Nanobody mutations against a phage tail assembly protein

The target is a phage tail assembly protein from Acetobacteraceae, possibly a single domain of it: MSNVNDDPGIPEEVIEAMRPLRLRFQPIPYNGQSYDSMVLREPTGDELLKAGELKNPFEQTFALIAAVTGLPAIVVRKLPQRVIERVGEYFAPFTPPSPENAGAA

The starting nanobody, numbered sequentially along the chain, is: EVQLVESGGGLVQPGGSLRLSCAASGGTSSSGYVGWFRQAPGKEREFVAAIYRSEDITAYADSVKGRFTISADNSKNTAYLQMNSLKPEDTAVYYCAKPFLVFHWDWGQGTLVTVSS

Every structure and binding effect described here is computed rather than measured.

The first candidate carries Y52→W in CDR2, where the tyrosine packs against target M18 and E89 and hydrogen-bonds to R86 and the Y90 backbone. In the model, binding appears essentially unaffected. The tryptophan instead lies against target I10, V14 and P93 and bonds to the E89 backbone, so one set of contacts seems to offset another. Only improvements are carried forward, and the starting design remains the baseline.

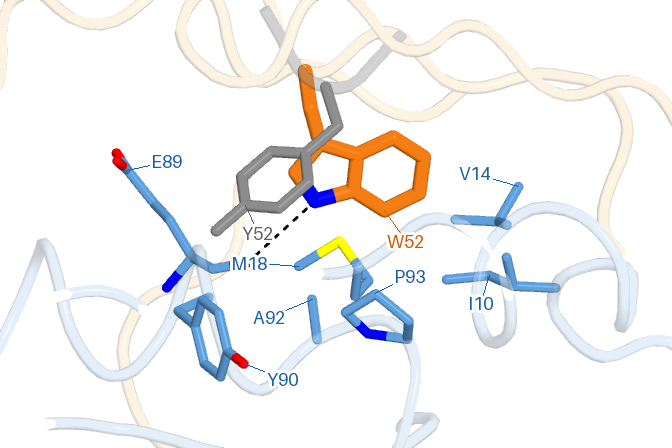
Y52→W near target I10, V14, E89 and P93, with the old side chain gray, the new one orange and target residues blue. In every panel, a dashed line is a polar contact in that particular model; the text goes by what most predictions agree on, which may be fewer bonds.

The next candidate combines S54→D, F100→Y and L101→N. Binder S54 hydrogen-bonds to target R86, while in CDR3, F100 grazes the surface around target I84 and E85, and L101 rests on P57, F58 and T61. According to the structural model, binding decreases sharply, and the nanobody cannot be placed reliably. A polar amide may suit the leucine's largely nonpolar patch poorly, but the three mutations cannot be separated.

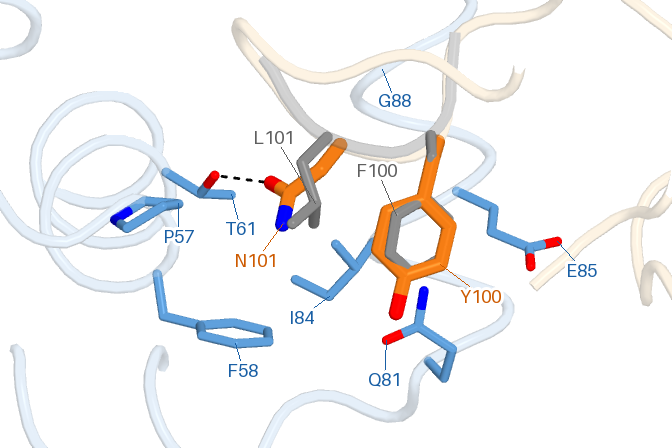
L101→N and F100→Y near target P57, F58, T61 and E85.

I57→F, L101→F and V102→I all enlarge hydrophobic side chains. Binder I57 touches target V14 and A17, and L101 covers P57, F58 and T61. Binder V102 sits among target Q60, T61, L64, F91 and T95, its backbone bonded to T61. With this variant, the nanobody is predicted to bind far more loosely. No dependable pose emerges, possibly because the added bulk crowds the site.

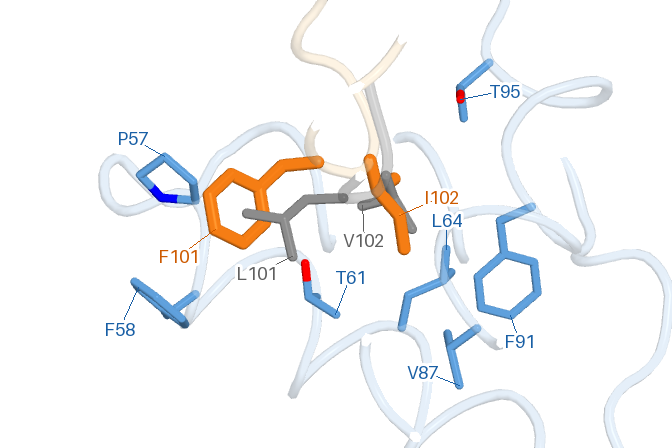
V102→I and L101→F near target F58, T61, L64 and F91.

Y52→H and F100→I replace the tyrosine bonded to target R86 and Y90 and the phenylalanine lying loosely near E85. Once they are introduced, the design is expected to be a weaker binder. The histidine only brushes target E89 and Y90, the isoleucine finds no steady partner, and binder S54 loses its bond to R86. The thinner CDR2 contact could contribute, though neither mutation is isolated.

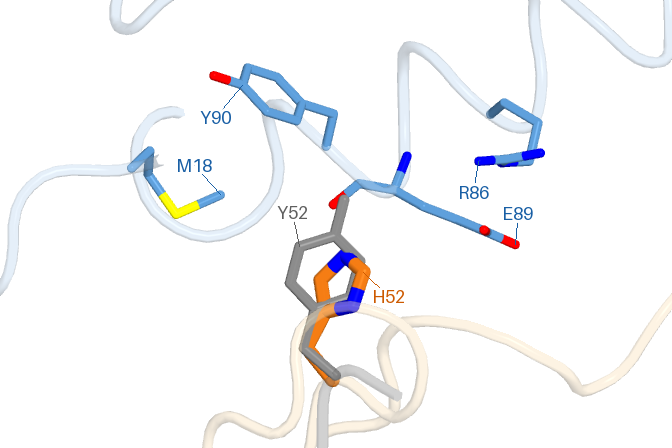
Y52→H near target M18, R86, E89 and Y90.

L101→K alone changes the leucine on target P57, F58 and T61. Its computed binding is far weaker than the baseline's, with no trustworthy placement on the target. Here the effect belongs to a single position, and the likely reason is that a charged, flexible lysine cannot replace leucine's hydrophobic packing.

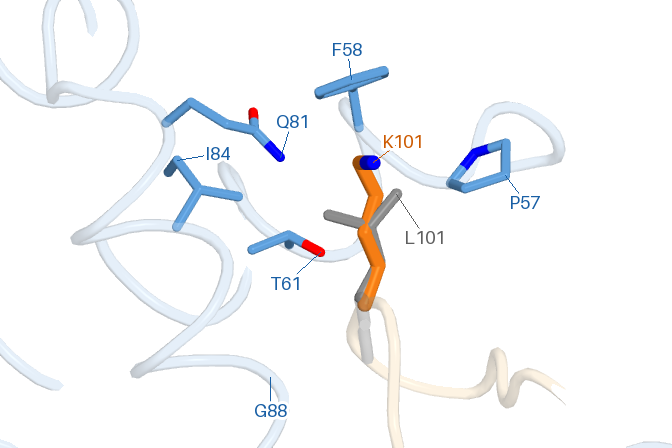
L101→K near target P57, F58 and T61.

Another candidate has Y33→R, F100→L and V102→L. Binder Y33, in CDR1, rests on target A92, F100 is marginal to the interface, and V102 fills the space by target T61, L64 and F91. Compared with the baseline, the set produces much looser predicted binding, and the complex is left unresolved. Either a charge beside target A92 or a longer side chain in the valine's pocket could be responsible.

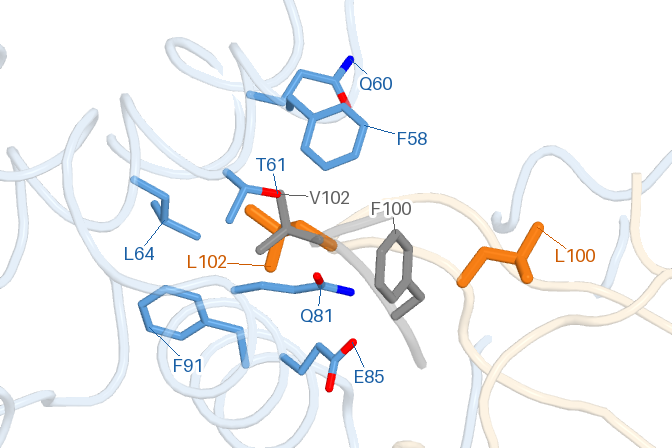
V102→L and F100→L near target T61, L64, E85 and F91.

G32→D and F103→L alter a glycine that skims target E89 and a ring that lies on A51, G52, Q60 and T95. The pair appears to impair modeled binding. The new D32 makes a backbone hydrogen bond to target E89 but brings two negative charges together, and L103 no longer reaches target A51 or G52. Both repulsion and reduced packing are plausible costs.

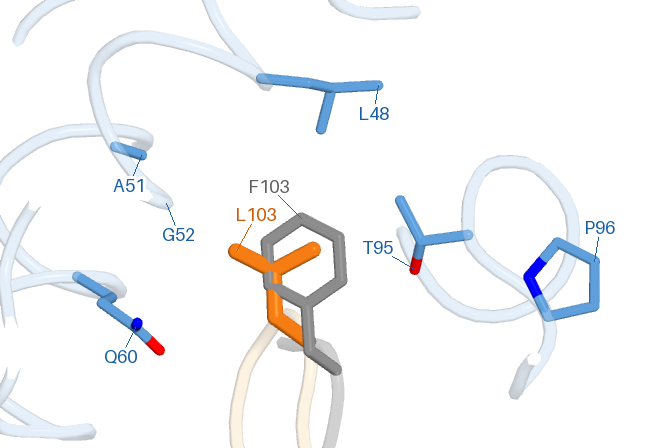
F103→L near target A51, G52, Q60 and T95.

S31→I, Y33→R and L101→I come together in one candidate. Binder S31 lightly touches target E89, Y33 contacts A92, and L101 contacts P57, F58 and T61. The model has binding falling steeply and settles on no clear arrangement. Isoleucine branches closer to the backbone than leucine and may fit differently, but Y33→R, now present in two poorly predicted candidates, is also suspect.

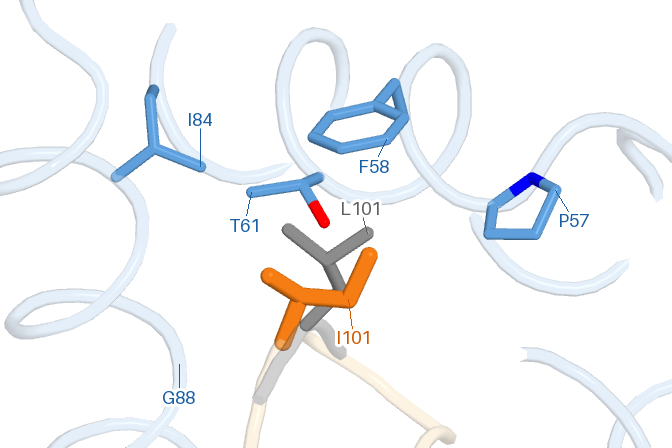
L101→I near target P57, F58 and T61.

G32→T and F103→N revisit the glycine near target E89 and the ring on A51, G52, Q60 and T95. With both in place, the nanobody is expected to bind much more loosely, and its position becomes uncertain. Asparagine offers little of the ring's flat nonpolar surface, a likely cost, although the threonine may contribute.

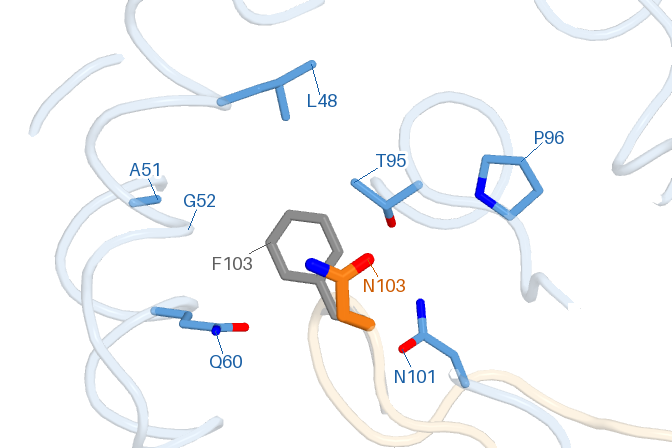
F103→N near target A51, G52, Q60 and T95.

E55→D shortens a side chain that touches target M18, L101→A trims the one on P57 and F58, and V102→F enlarges the one by L64 and F91. Together they make a far weaker binder in the prediction, with no credible pose. The alanine may leave a gap while the phenylalanine overfills the neighboring pocket.

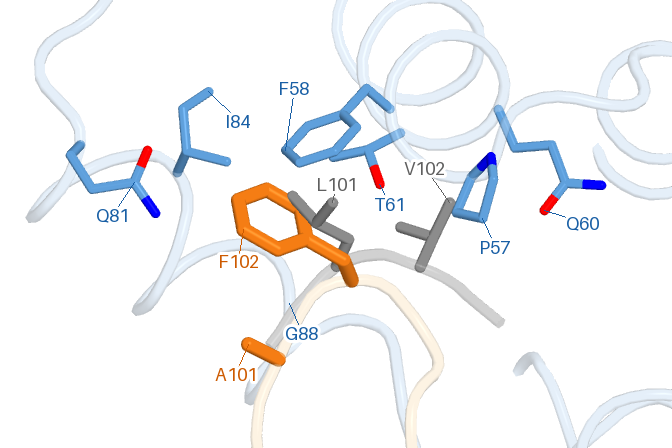
V102→F and L101→A near target P57, F58, Q60 and T61.

F103→W and W105→Y exchange aromatic residues in CDR3. Binder F103 lies on target A51, G52, Q60 and T95, and W105 on I10, A92 and P97. This variant's computed binding is stronger than the baseline's. W103 keeps the phenylalanine's partners and also reaches target L48, while Y105 packs against P96 and P97 and hydrogen-bonds to the T95 backbone. Fuller coverage by the larger ring and the added bond may both help. Elsewhere, binder Y52 loses its contacts with target R86 and E89. Both mutations enter the baseline.

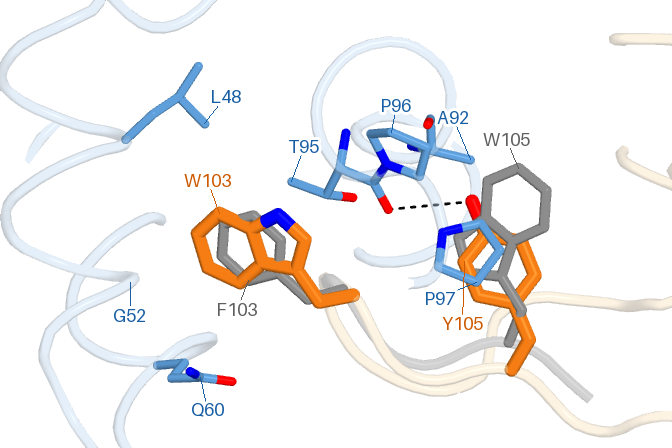
F103→W and W105→Y near target L48, T95, P96 and P97.

S31→Y replaces a serine now hydrogen-bonded to target E89, and W103→F reverts the ring that reaches L48. Against the updated baseline, they produce looser predicted binding. Y31 hardly meets target E89, and F103 falls short of L48. This fits a preference for tryptophan at 103, but the serine's lost bond could also explain it.

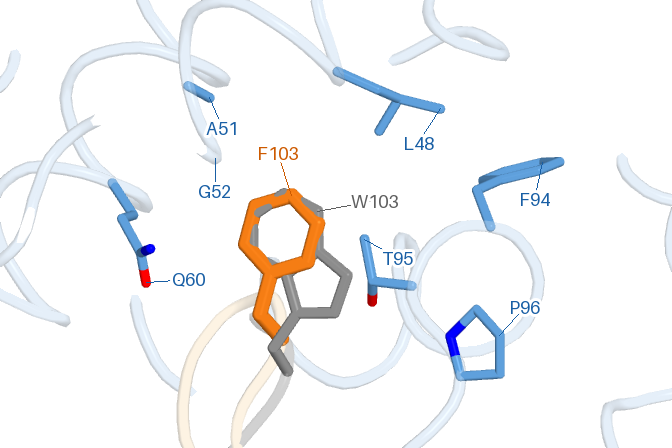
W103→F near target L48, A51, G52 and T95.

P99→D and H104→D put two acids into CDR3. Binder P99 packs against target G88, E89 and A92, while H104 touches target P57 and N101 and hydrogen-bonds to Q60. Modeled binding appears severely impaired, and no convincing complex forms. An aspartate at 99 could repel target E89, and removing the proline may loosen the loop.

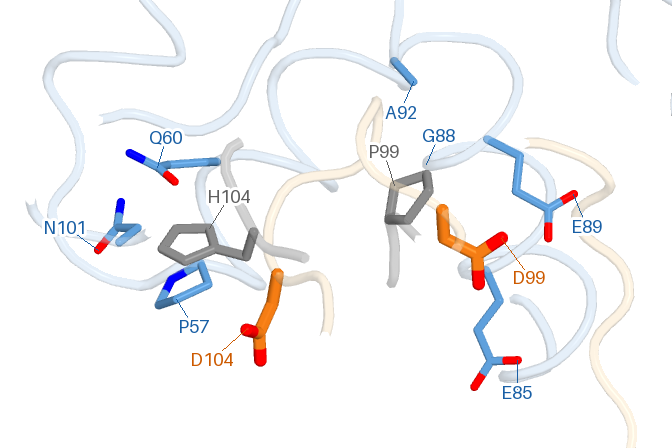
H104→D and P99→D, laid onto the baseline pose, near target P57, Q60, E89 and A92.

Y52→N alone replaces a tyrosine that in this baseline rests on target V14 and P93. According to the model, binding increases. The contacts do not explain why: N52 only grazes target E89 and Y90, binder R45 and W107 leave target A102, and binder K65 loses a salt bridge to E13. A ring at 52 seems dispensable in this background, and N52 joins the baseline.

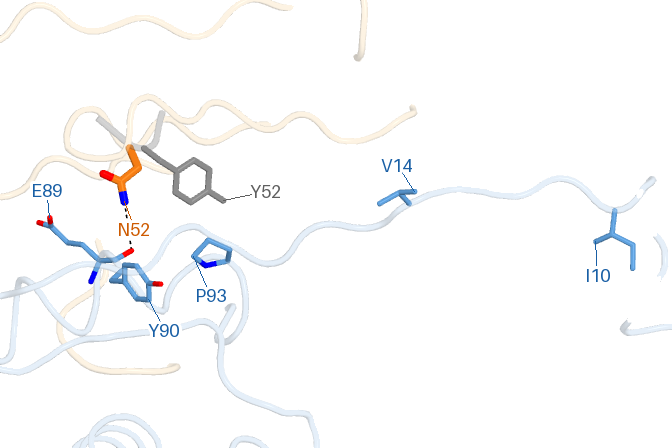
Y52→N near target V14, E89, Y90 and P93.

The following candidate carries S54→Q, W103→N and H104→F. Binder S54 now has only faint contact with target R86, W103 spans L48, A51, G52, Q60 and T95, and H104 bonds to Q60. With these adopted, the nanobody is predicted to bind far more loosely and has no well-defined pose. As before, asparagine at 103 gives up a broad packing surface, and phenylalanine at 104 cannot make the histidine's side-chain bond.

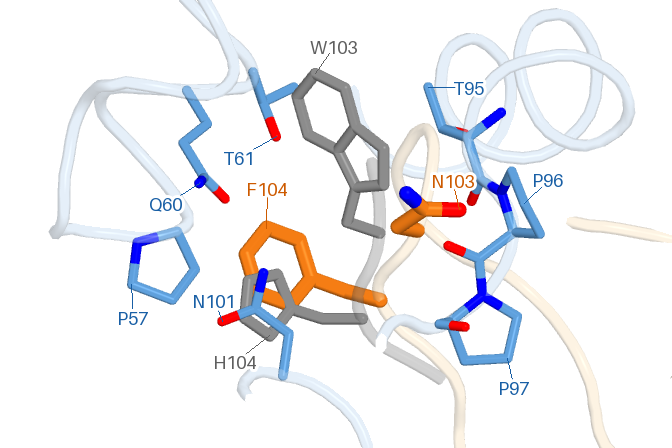
W103→N and H104→F, laid onto the baseline pose, near target P57, Q60, T95 and P96.

G32→Y, S54→D and F100→D change three residues with little target contact, near E89, R86 and E85 respectively. Once they are introduced, the design becomes a tighter binder in the model. Y32 packs against target R86 and E89 and bonds to E89 through its backbone. D54 forms a salt bridge with target R86, touches Y90 and makes a backbone hydrogen bond to R19, while D100 stays peripheral. Binder E55 trades its own salt bridge with R86 for a bond to the R19 backbone, and binder D56 pairs with R19.

The gain probably comes from the added packing and from acids meeting the target's arginines, though no mutation is isolated. S54→D also appeared in a much weaker prediction alongside F100→Y and L101→N, so its value may depend on the residues that accompany it. All three mutations are kept.

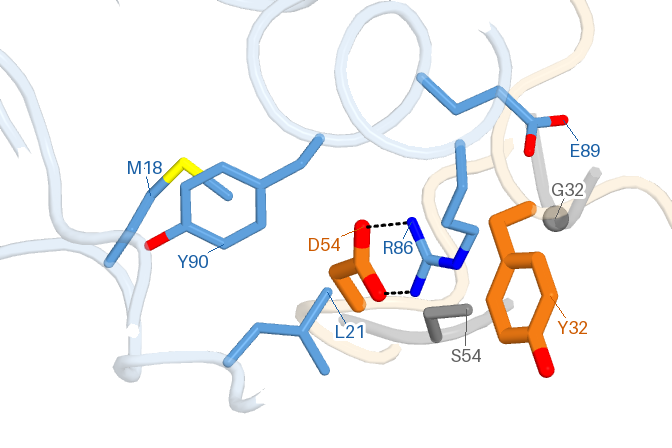
S54→D and G32→Y near target R86, E89 and Y90, with the old binder laid onto the new pose.

The best design overall carries G32→Y, Y52→N, S54→D, F100→D, F103→W and W105→Y. It is predicted to bind far better than the start, with a confidently modeled interface: EVQLVESGGGLVQPGGSLRLSCAASGGTSSSYYVGWFRQAPGKEREFVAAINRDEDITAYADSVKGRFTISADNSKNTAYLQMNSLKPEDTAVYYCAKPDLVWHYDWGQGTLVTVSS

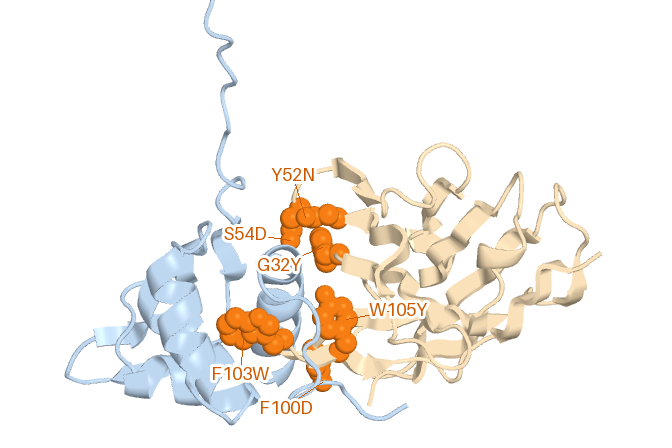
The final complex, with the target pale blue, the binder pale orange and side chains that differ from the start as orange spheres.

The predictions favor a closely fitted, hydrophobic CDR3: leucine at binder 101 against target P57, F58 and T61, valine at 102 by T61 and F91, and a large aromatic at 103, preferably tryptophan, reaching L48. Binder P99 and H104 are best retained, and rings at 37, 105 and 107 cover target P97. Around this core, the models favor tyrosines at binder 32 and 33 by target E89, and acids at 54 and 56 facing R86 and R19. Binder 52 and 100 can be small and polar.

The clearest thing to avoid is lysine at binder 101. On evidence from combined mutations, the predictions also disfavor other replacements at 101, larger residues at 102, smaller ones at 103, arginine at 33, and acids at 32 or 99, close to target E89.